# A two-helix minibinder against a bacterial hemerythrin domain

A leucine on one of the target's helices, ringed by aromatic side chains and a lysine from the starting binder, marked out this site. The target was a bacterial hemerythrin domain-containing protein, and the binder had 66 residues. All structures here are models, and every effect on binding was computed from them, with nothing measured.

Target sequence: MSLLREAPGFDDPVGLLAACHGRIEDQCAMLVRLPAHLQANGPDEAARRAGERALRYFETAGRHHHTDEDEDLFPLLLRRAGIAGESALARLIGELGVQHLELERLWLGLRPLLERIREGDVVAPDDLPVEAFAHVYRRHMSREDEQVLPYARRVLSEDERRVLGECMARRREAVPGGAPRSPRG

Starting binder: MTFEEIFELYKQFREAKKAYYKKLKEGDDEEGEEEAKAFMRVFLKFLKALLDYERDQAEKEKKKKQ

The two are predicted to dock like this:
């Protein structure tokens, strides 16, 4: 995994969001390999653990990540982009918000299949839409990593970063899972 | 249109998104379709307002250079 000099905390909320993208990529890589694994081995212990890990991650930390962006980060950046005349970035923020719903739709289609795999049930490998899920997520994260998070690092004030971090922390206090490390599970 | 009005459209878009998200989690495809249409309608209003704002700012800049 990444060898960041130190793991980001809520005092570095943009760093936290970037680190979440690394964890999402780890999940996507695992999921993309799952159909070939099922074809070769069936729903063995490794497949069941893969299903369990993805379910745990996307039902908690993955949703917190999108909520952090939708409720806290994107409104701040939209206002900044509007003041600066950065209409392309403002449009991108809107598009990324739409993509959060597309990703949820894809997840809800994938979730019941992973639940069956976790229980050791047979699921036809071709029924798993993991490539579409990973493709959409990777493009989504790439746009955020390349355009949105660097902009946030440049324009957010110390006070805005502190408030953002506080919102992110409060969200995790209200829902089990705590800090942006592995969920309790 | 002012940027504050565009920001209000963004807030409306965000609320419509939450309504659609709730329907997706409930699995109600027929009512989810109506929420999806409403949410996209607000998103398109937001995009149009941004494009109109950008055009108006560009025209102001051209007049300053003349």
């Amino acid at each position: 995994m990444s060898l960041l000099r130190e793991a980001p905390g809520f005092d570095d909320p943009v760093g936290l969001l970037a680190a979440c993208h690394g964890r999402i990529e780890d999940q996507c890589a695992m999921l993309v390999r799952l159909p070939a694994h099922l074809q070769a081995n069936g729903p063995d212990e490794a497949a069941r653990r893969a299903g369990e890990r993805a379910l745990r991650y996307f039902e908690t930390a993955g949703r917190h990540h999108h909520t952090d962006e939708d409720e806290d980060l994107f409104p701040l950046l939209l206002r900044r982009a509007g003041i600066a005349g950065e209409s392309a970035l403002a449009r991108l923020i809107g598009e990324l918000g739409v993509q959060h719903l597309e990703l949820e739709r894809l997840w809800l289609g994938l979730r019941p299949l992973l639940e069956r795999i976790r229980e050791g049930d047979v699921v036809a490998p071709d029924d798993l839409p993991v490539e579409a899920f990973a493709h959409v997520y990777r493009r989504h994260m790439s746009r955020e990593d390349e355009q949105v998070l660097p902009y946030a690092r440049r324009v957010l004030s110390e006070d805005e970063r502190r408030v953002l971090g506080e919102c992110m922390a409060r969200r995790r206090e209200a829902v089990p899972g705590g800090a942006p490390r592995s969920p309790r599970g | 249109m002012t940027f504050e009005e565009i920001f209000e459209l963004y807030k409306q878009f965000r609320e419509a998104k939450k309504a659609y998200y709730k329907k997706l989690k409930e699995g109600d495809d027929e009512e989810g379709e109506e929420e999806a249409k409403a949410f996209m309608r607000v998103f398109l209003k937001f995009l149009k307002a941004l494009l109109d704002y950008e055009r108006d700012q560009a025209e102001k800049e051209k007049k300053k250079k003349q």

That leucine was the target's L101. The mostly helical surface around it ran past G97 and G94 to a nonpolar patch at P75 and L78, with charged residues such as D70, E71, R91 and E104 along the way. Each step applied one or two substitutions to the incumbent, the best design up to that point.

## 1. Y10A+F13L

Y10A+F13L brought a large predicted loss. On the binder's first helix, Y10 had rested against target P75 and L78, and F13 against G97 and V98. The variant could not be placed reliably, so its contacts are unknown. Removing both rings probably left too little surface to seat the helix, though their separate roles were unresolved. The starting design remained the incumbent.

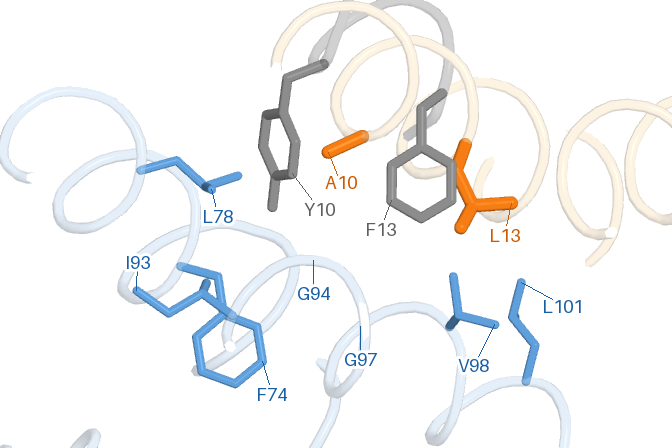
Y10A+F13L near target L78, G97 and V98, with old side chains in gray, new ones in orange and target residues in blue. In every panel, a dashed line is a polar contact in that particular model; the text follows the consensus of the predictions, so the two can differ.

## 2. Y10T+E54G

Y10T+E54G scored far below the incumbent and was dropped. Threonine is too short to reproduce the tyrosine's packing on target P75 and L78. On the second helix, glycine removed the side chain that had touched target S87 and paired with R91. Again no dependable pose emerged. The loss of binder Y10 in both steps pointed to that ring, but neither tested it alone.

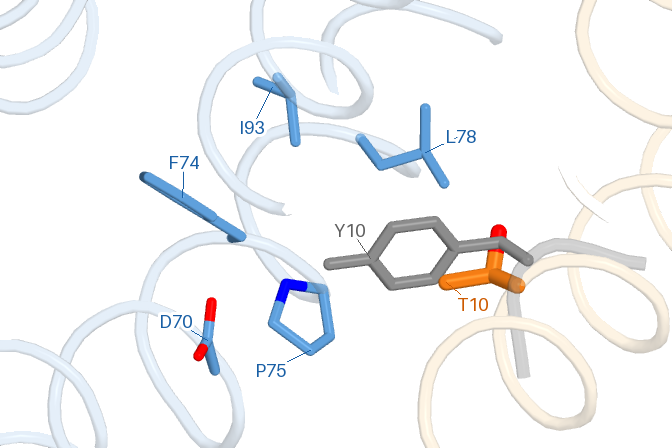
Y10T near target P75 and L78, with the variant laid onto the earlier design's pose.

## 3. K25R+F43Y

K25R+F43Y gave a predicted gain and became the incumbent. Binder K25 had sat near the like charge of target R63. Arginine stayed near that charge, but also packed against R63 and formed a salt bridge with target E104. Binder Y43 kept the phenylalanine's contacts with G94 and V98 while losing E95, and binder Y21 gave up its hydrogen bond to R63. The arginine's new contacts offered one possible explanation, although either substitution could have contributed.

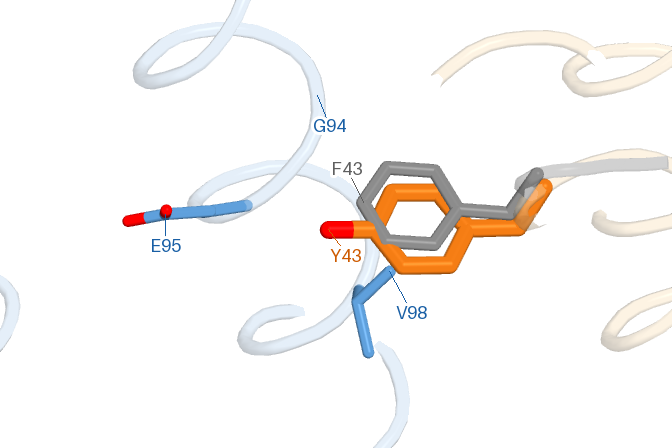
F43Y beside target G94, E95 and V98.

## 4. F13W+Y21L

F13W+Y21L ranked about level with the incumbent and was not kept. Binder W13 added target G94 to the G97 and V98 contacts of the phenylalanine. Glycines leave a flat stretch of helix that can accommodate a broad ring. Binder L21 still packed on target L101 and E104, but lacked the tyrosine's hydrogen bond to the H100 backbone. Either both changes mattered little or their effects cancelled.

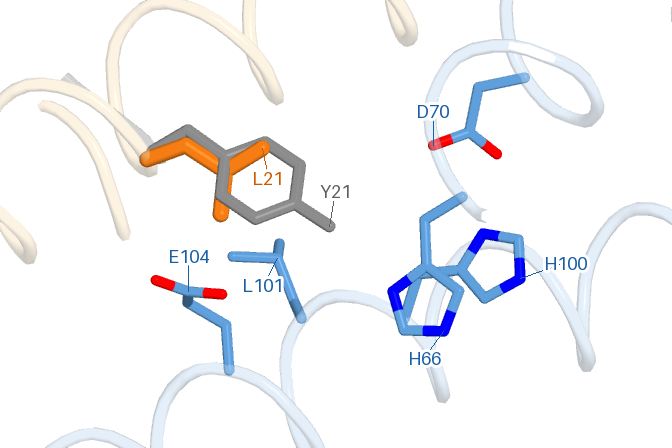
Y21L near target H100, L101 and E104.

## 5. F3W

F3W was predicted to be advantageous and was carried forward. Near the start of the binder's first helix, phenylalanine had touched only target L78 and G82. Tryptophan kept both, spread onto A81, S87 and A90, and hydrogen-bonded to the L78 backbone. These small target residues leave room for a large ring, and the indole supplies a donor that phenylalanine lacks. Fuller coverage of this patch was the likely source of the gain.

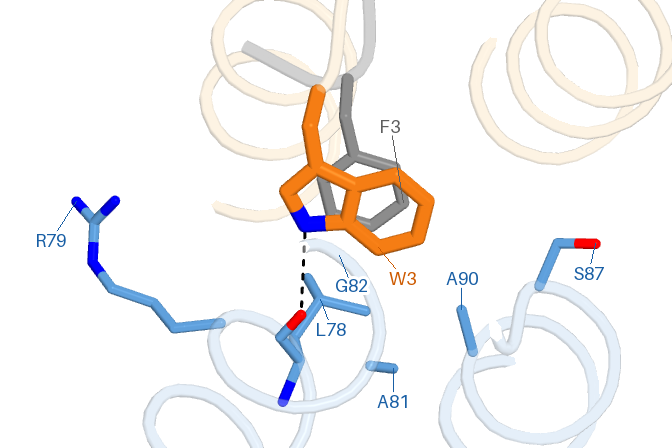
F3W among target L78, A81, G82, S87 and A90.

## 6. R14F+E54D

R14F+E54D was predicted to be tolerated, leaving the incumbent in place. Binder F14 packed on target D70 and E71 in place of the arginine's salt bridge to E71, and binder K18 lost its bridge to E71 too. Binder D54, though shorter than glutamate, preserved the hydrogen bond to target S87 and the salt bridge to R91. The E71 ion pairs therefore seemed replaceable, at least when new packing was available.

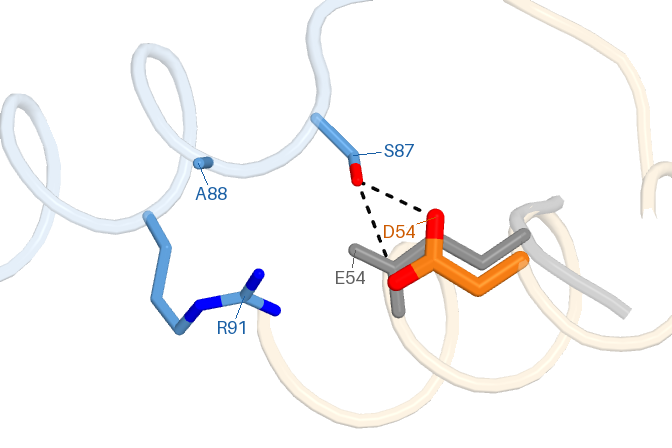
E54D beside target S87 and R91.

## 7. Y21L+L24M

Y21L+L24M was expected to enhance affinity, and both substitutions entered the incumbent. Binder L24 had reached only target R105, whereas the longer, flexible methionine lay across L101, E104, R105 and L108. Binder L21 again kept L101 and E104 without the bond to the H100 backbone. Elsewhere, binder K17 gained a hydrogen bond to H100 and R25 packed on E104. Since Y21L had brought no net gain in step 4, methionine was the likelier contributor, but it was never introduced alone.

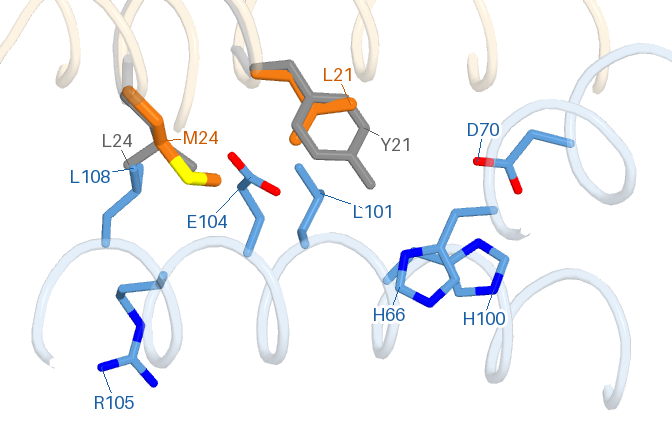
Y21L+L24M along target L101, E104, R105 and L108.

## 8. F13W+Y53W

F13W+Y53W left the ranking essentially unchanged and was set aside. Binder F13 by now touched target G94, G97 and V98, so tryptophan reached nothing new. On the second helix, W53 added the target's loop residue G85 to the tyrosine's contact with S87, while binder Y10 lost contact with I93. Extra ring area at these positions appeared to offer little.

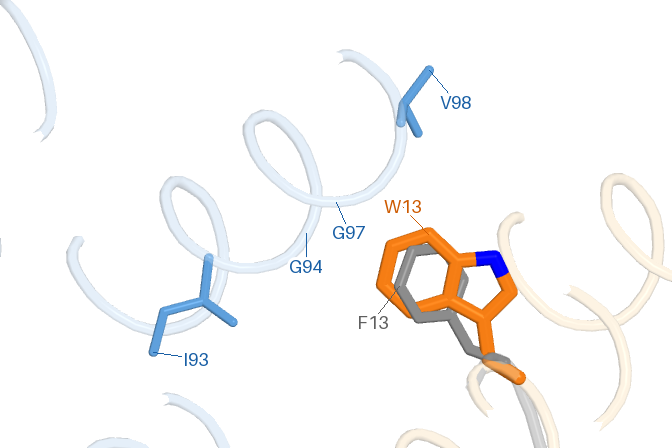
F13W over target G94, G97 and V98.

## 9. W3V

W3V ranked worse, so the tryptophan stayed. Valine touched only target G82, giving up L78, A81, S87, A90 and the backbone hydrogen bond. Binder F7, Y10 and F13 each lost some packing as well. New contacts from binder F46 and Y53 apparently did not compensate. Together with step 5, this single substitution suggested that the patch favored a large side chain.

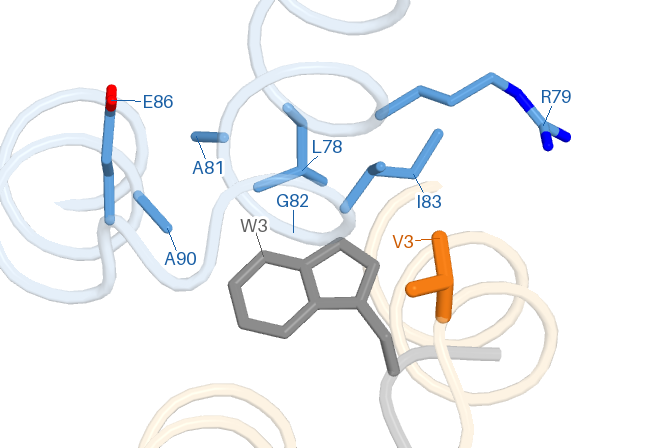
W3V near target L78, A81, G82 and A90.

## 10. K11M

K11M produced no clear predicted change and was not adopted. Neither lysine nor methionine at this first-helix position held a lasting contact with the target, which probably explains the indifference. Binder R14 gained a hydrogen bond to the backbone of target E71, while K17 lost its bond to H100.

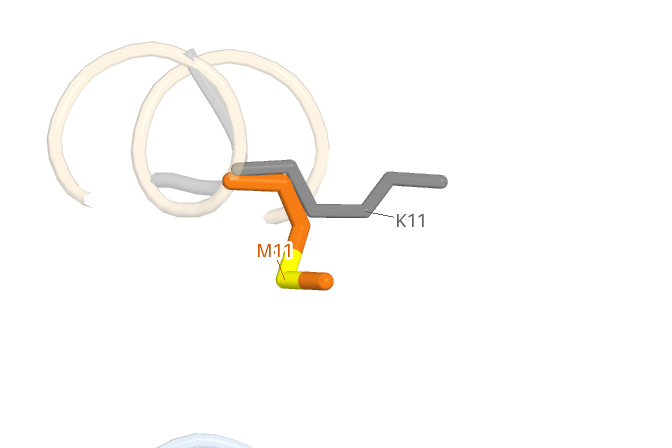
K11M, with no target residue close enough to be drawn.

## 11. M24S+Y43H

M24S+Y43H was predicted to be damaging and was discarded. Serine only grazed target L108, where methionine had spanned L101, E104, R105 and L108. Histidine at binder position 43 kept V98 but no longer covered G94. Both replacements were smaller and more polar, so lost packing was a plausible cause, with the share of each unknown.

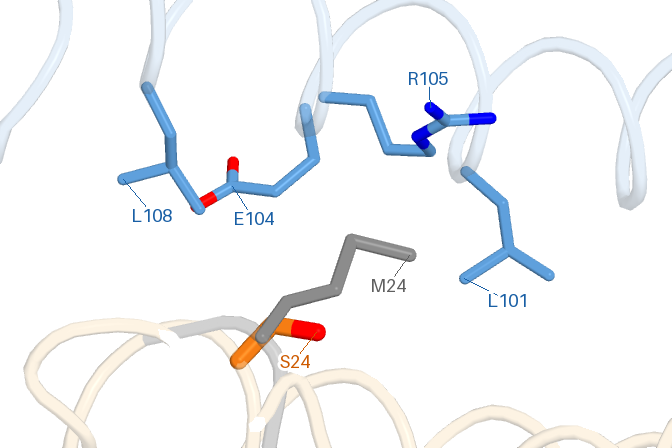
M24S facing target L101, E104, R105 and L108.

## 12. K17A+Q66P

K17A+Q66P scored about the same as the incumbent, which was retained. Binder K17 had formed a salt bridge with target D70, hydrogen-bonded to H100 and the G97 backbone, and packed on G97 and L101. Alanine merely brushed L101. Binder R14, however, picked up a salt bridge to D70, which may have offset the loss. Position 66, at the binder's C-terminus, had no persistent target contact as either residue.

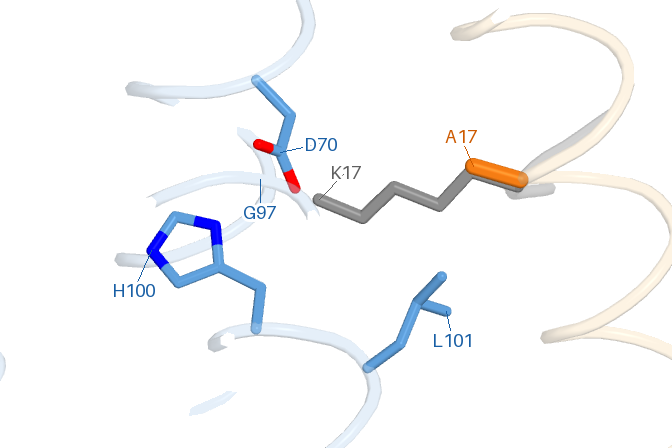
K17A near target D70, G97, H100 and L101.

## 13. R25M

R25M was predicted to be neutral, and arginine was kept. Methionine preserved the packing on target R63 and E104 while removing both the salt bridge to E104 and the like-charge approach to R63. The lost attraction and the relieved repulsion may have balanced. A positive charge here did not appear necessary, so the salt bridge alone was a doubtful explanation for step 3.

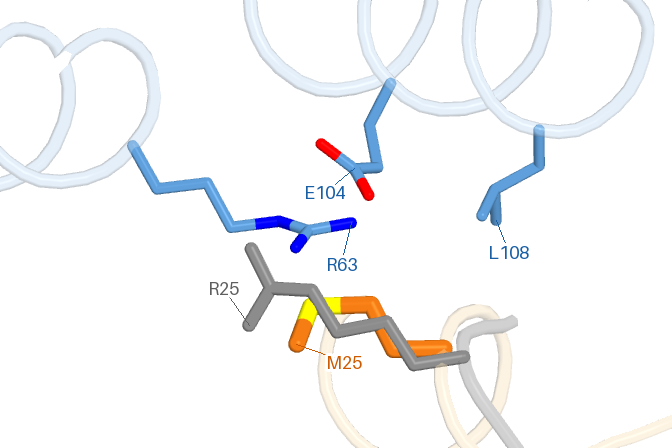
R25M beside target R63 and E104.

## 14. Y20L

With Y20L, the design ranked neither better nor worse, and the incumbent stood. Leucine packed on target L101 just as the tyrosine had, suggesting that this first-helix position needed only a nonpolar surface. At the far end of the interface, binder W3 lost its packing on L78 without an evident penalty.

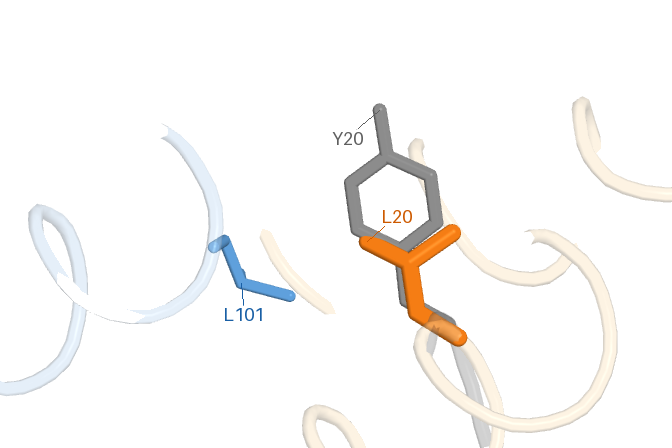
Y20L against target L101.

## 15. F39Y+Y53N

F39Y+Y53N made no appreciable difference to predicted binding and was not carried forward. On the second helix, Y39 kept target L101 but lost V98, and N53 scarcely reached S87. Binder W3 lost A81 and both its packing and hydrogen bond to L78, while picking up G85. New packing from binder F7 on G82 and R14 on P75 may have compensated. The tryptophan's exact contacts thus seemed adjustable.

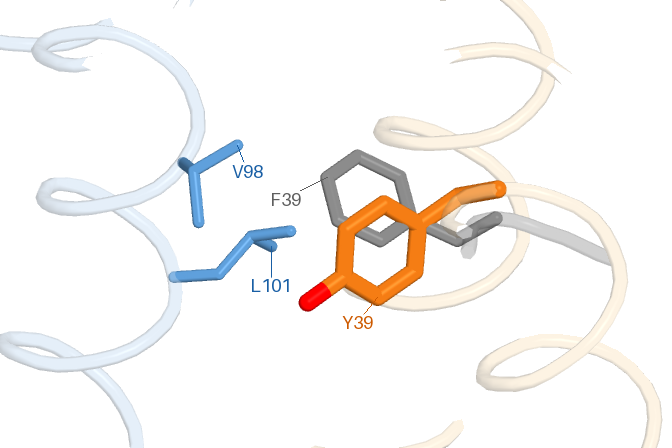
F39Y near target V98 and L101.

## 16. E54W

E54W was expected to reduce affinity and was rejected. Tryptophan packed on target G85 and S87, but lost the glutamate's hydrogen bond to S87 and its salt bridge to R91. Binder W3 also lost A81, S87 and A90. The cost could have come from removing the acid, from disturbing W3, or from both. The tolerated aspartate in step 6 had preserved both polar contacts.

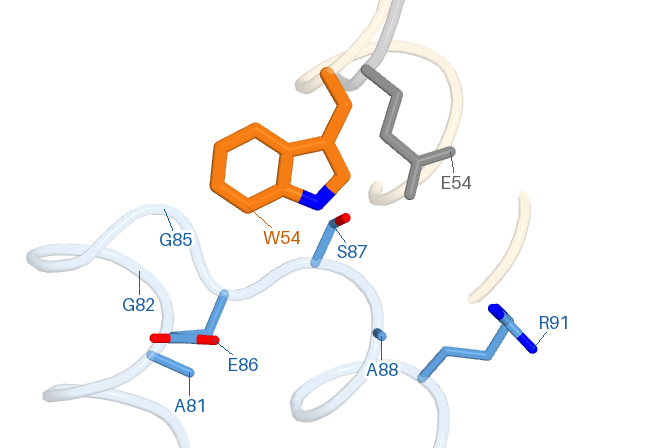
E54W near target G85, S87 and R91.

## 17. L50W+E54T

L50W+E54T ranked far worse and left the incumbent unchanged. Binder L50 had packed on target A90 and R91. Tryptophan instead reached L78, A81, G82 and A90, overlapping the patch used by binder W3, which lost A81, S87 and its backbone hydrogen bond. T54 touched S87 but made neither of the glutamate's polar contacts. Competition between the two rings and loss of the R91 salt bridge were both plausible causes.

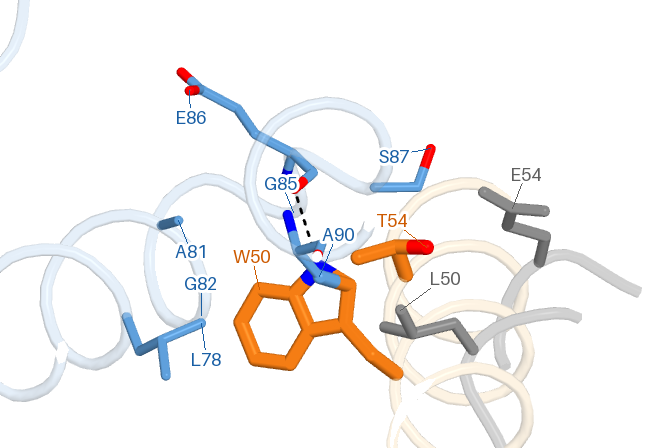
L50W+E54T near target L78, A81, G82, S87 and A90.

## 18. W3D+F13G

W3D+F13G resulted in a predicted loss and was not kept. Binder D3 left the tryptophan's patch for target I83 and A84, hydrogen-bonding to the A84 backbone. G13 made no lasting contact where phenylalanine had covered G94, G97 and V98, and glycine also tends to destabilize helices. The new contacts probably could not replace two aromatic rings, although the substitutions were not separated.

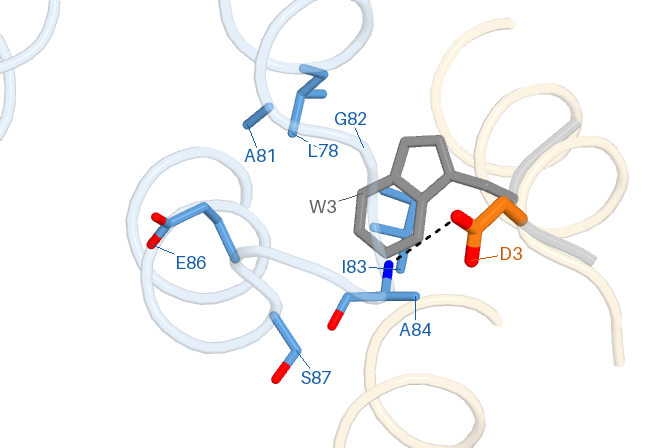
W3D near target L78, G82, I83 and A84.

## The resulting design

The best design was the incumbent from step 7, carrying F3W+Y21L+L24M+K25R+F43Y. It ranked far better than the start, and its interface was modelled with confidence.

Final binder: MTWEEIFELYKQFREAKKAYLKKMREGDDEEGEEEAKAFMRVYLKFLKALLDYERDQAEKEKKKKQ

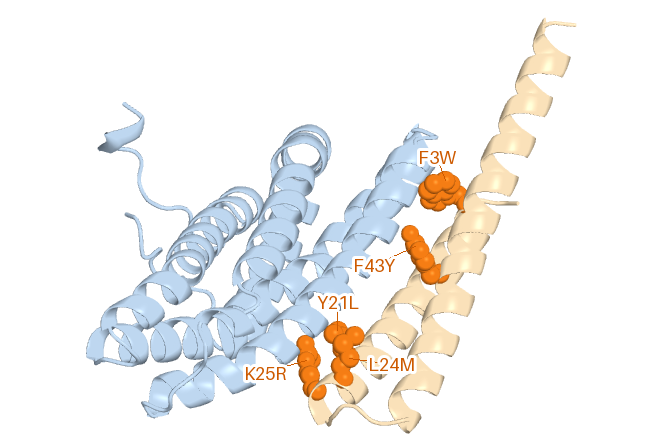
The whole final complex, with the target in pale blue, the binder in pale orange and side chains that differ from the start as orange spheres.

## What this target wants from a binder

The predictions favored broad packing at both ends of the site. The clearest case was binder position 3, where tryptophan over target L78, A81, G82, S87 and A90 outranked phenylalanine and valine. At the other end, paired substitutions supported a long nonpolar side chain such as methionine at position 24, reaching from target L101 to L108.

Between them, the predictions favored keeping aromatic rings at binder position 10, against target P75 and L78, and at positions 13 and 43, over the glycine-containing stretch around V98. That evidence also came from pairs. At position 54, they favored glutamate or aspartate facing target S87 and R91.

Binder positions 11, 20 and 25 accepted single substitutions, and the salt bridges from positions 14, 17 and 18 appeared individually replaceable. The changes to avoid, by these predictions, were shrinking the main packing residues, removing the acid at position 54, and adding a bulky ring at 50 or 54 that could disturb W3.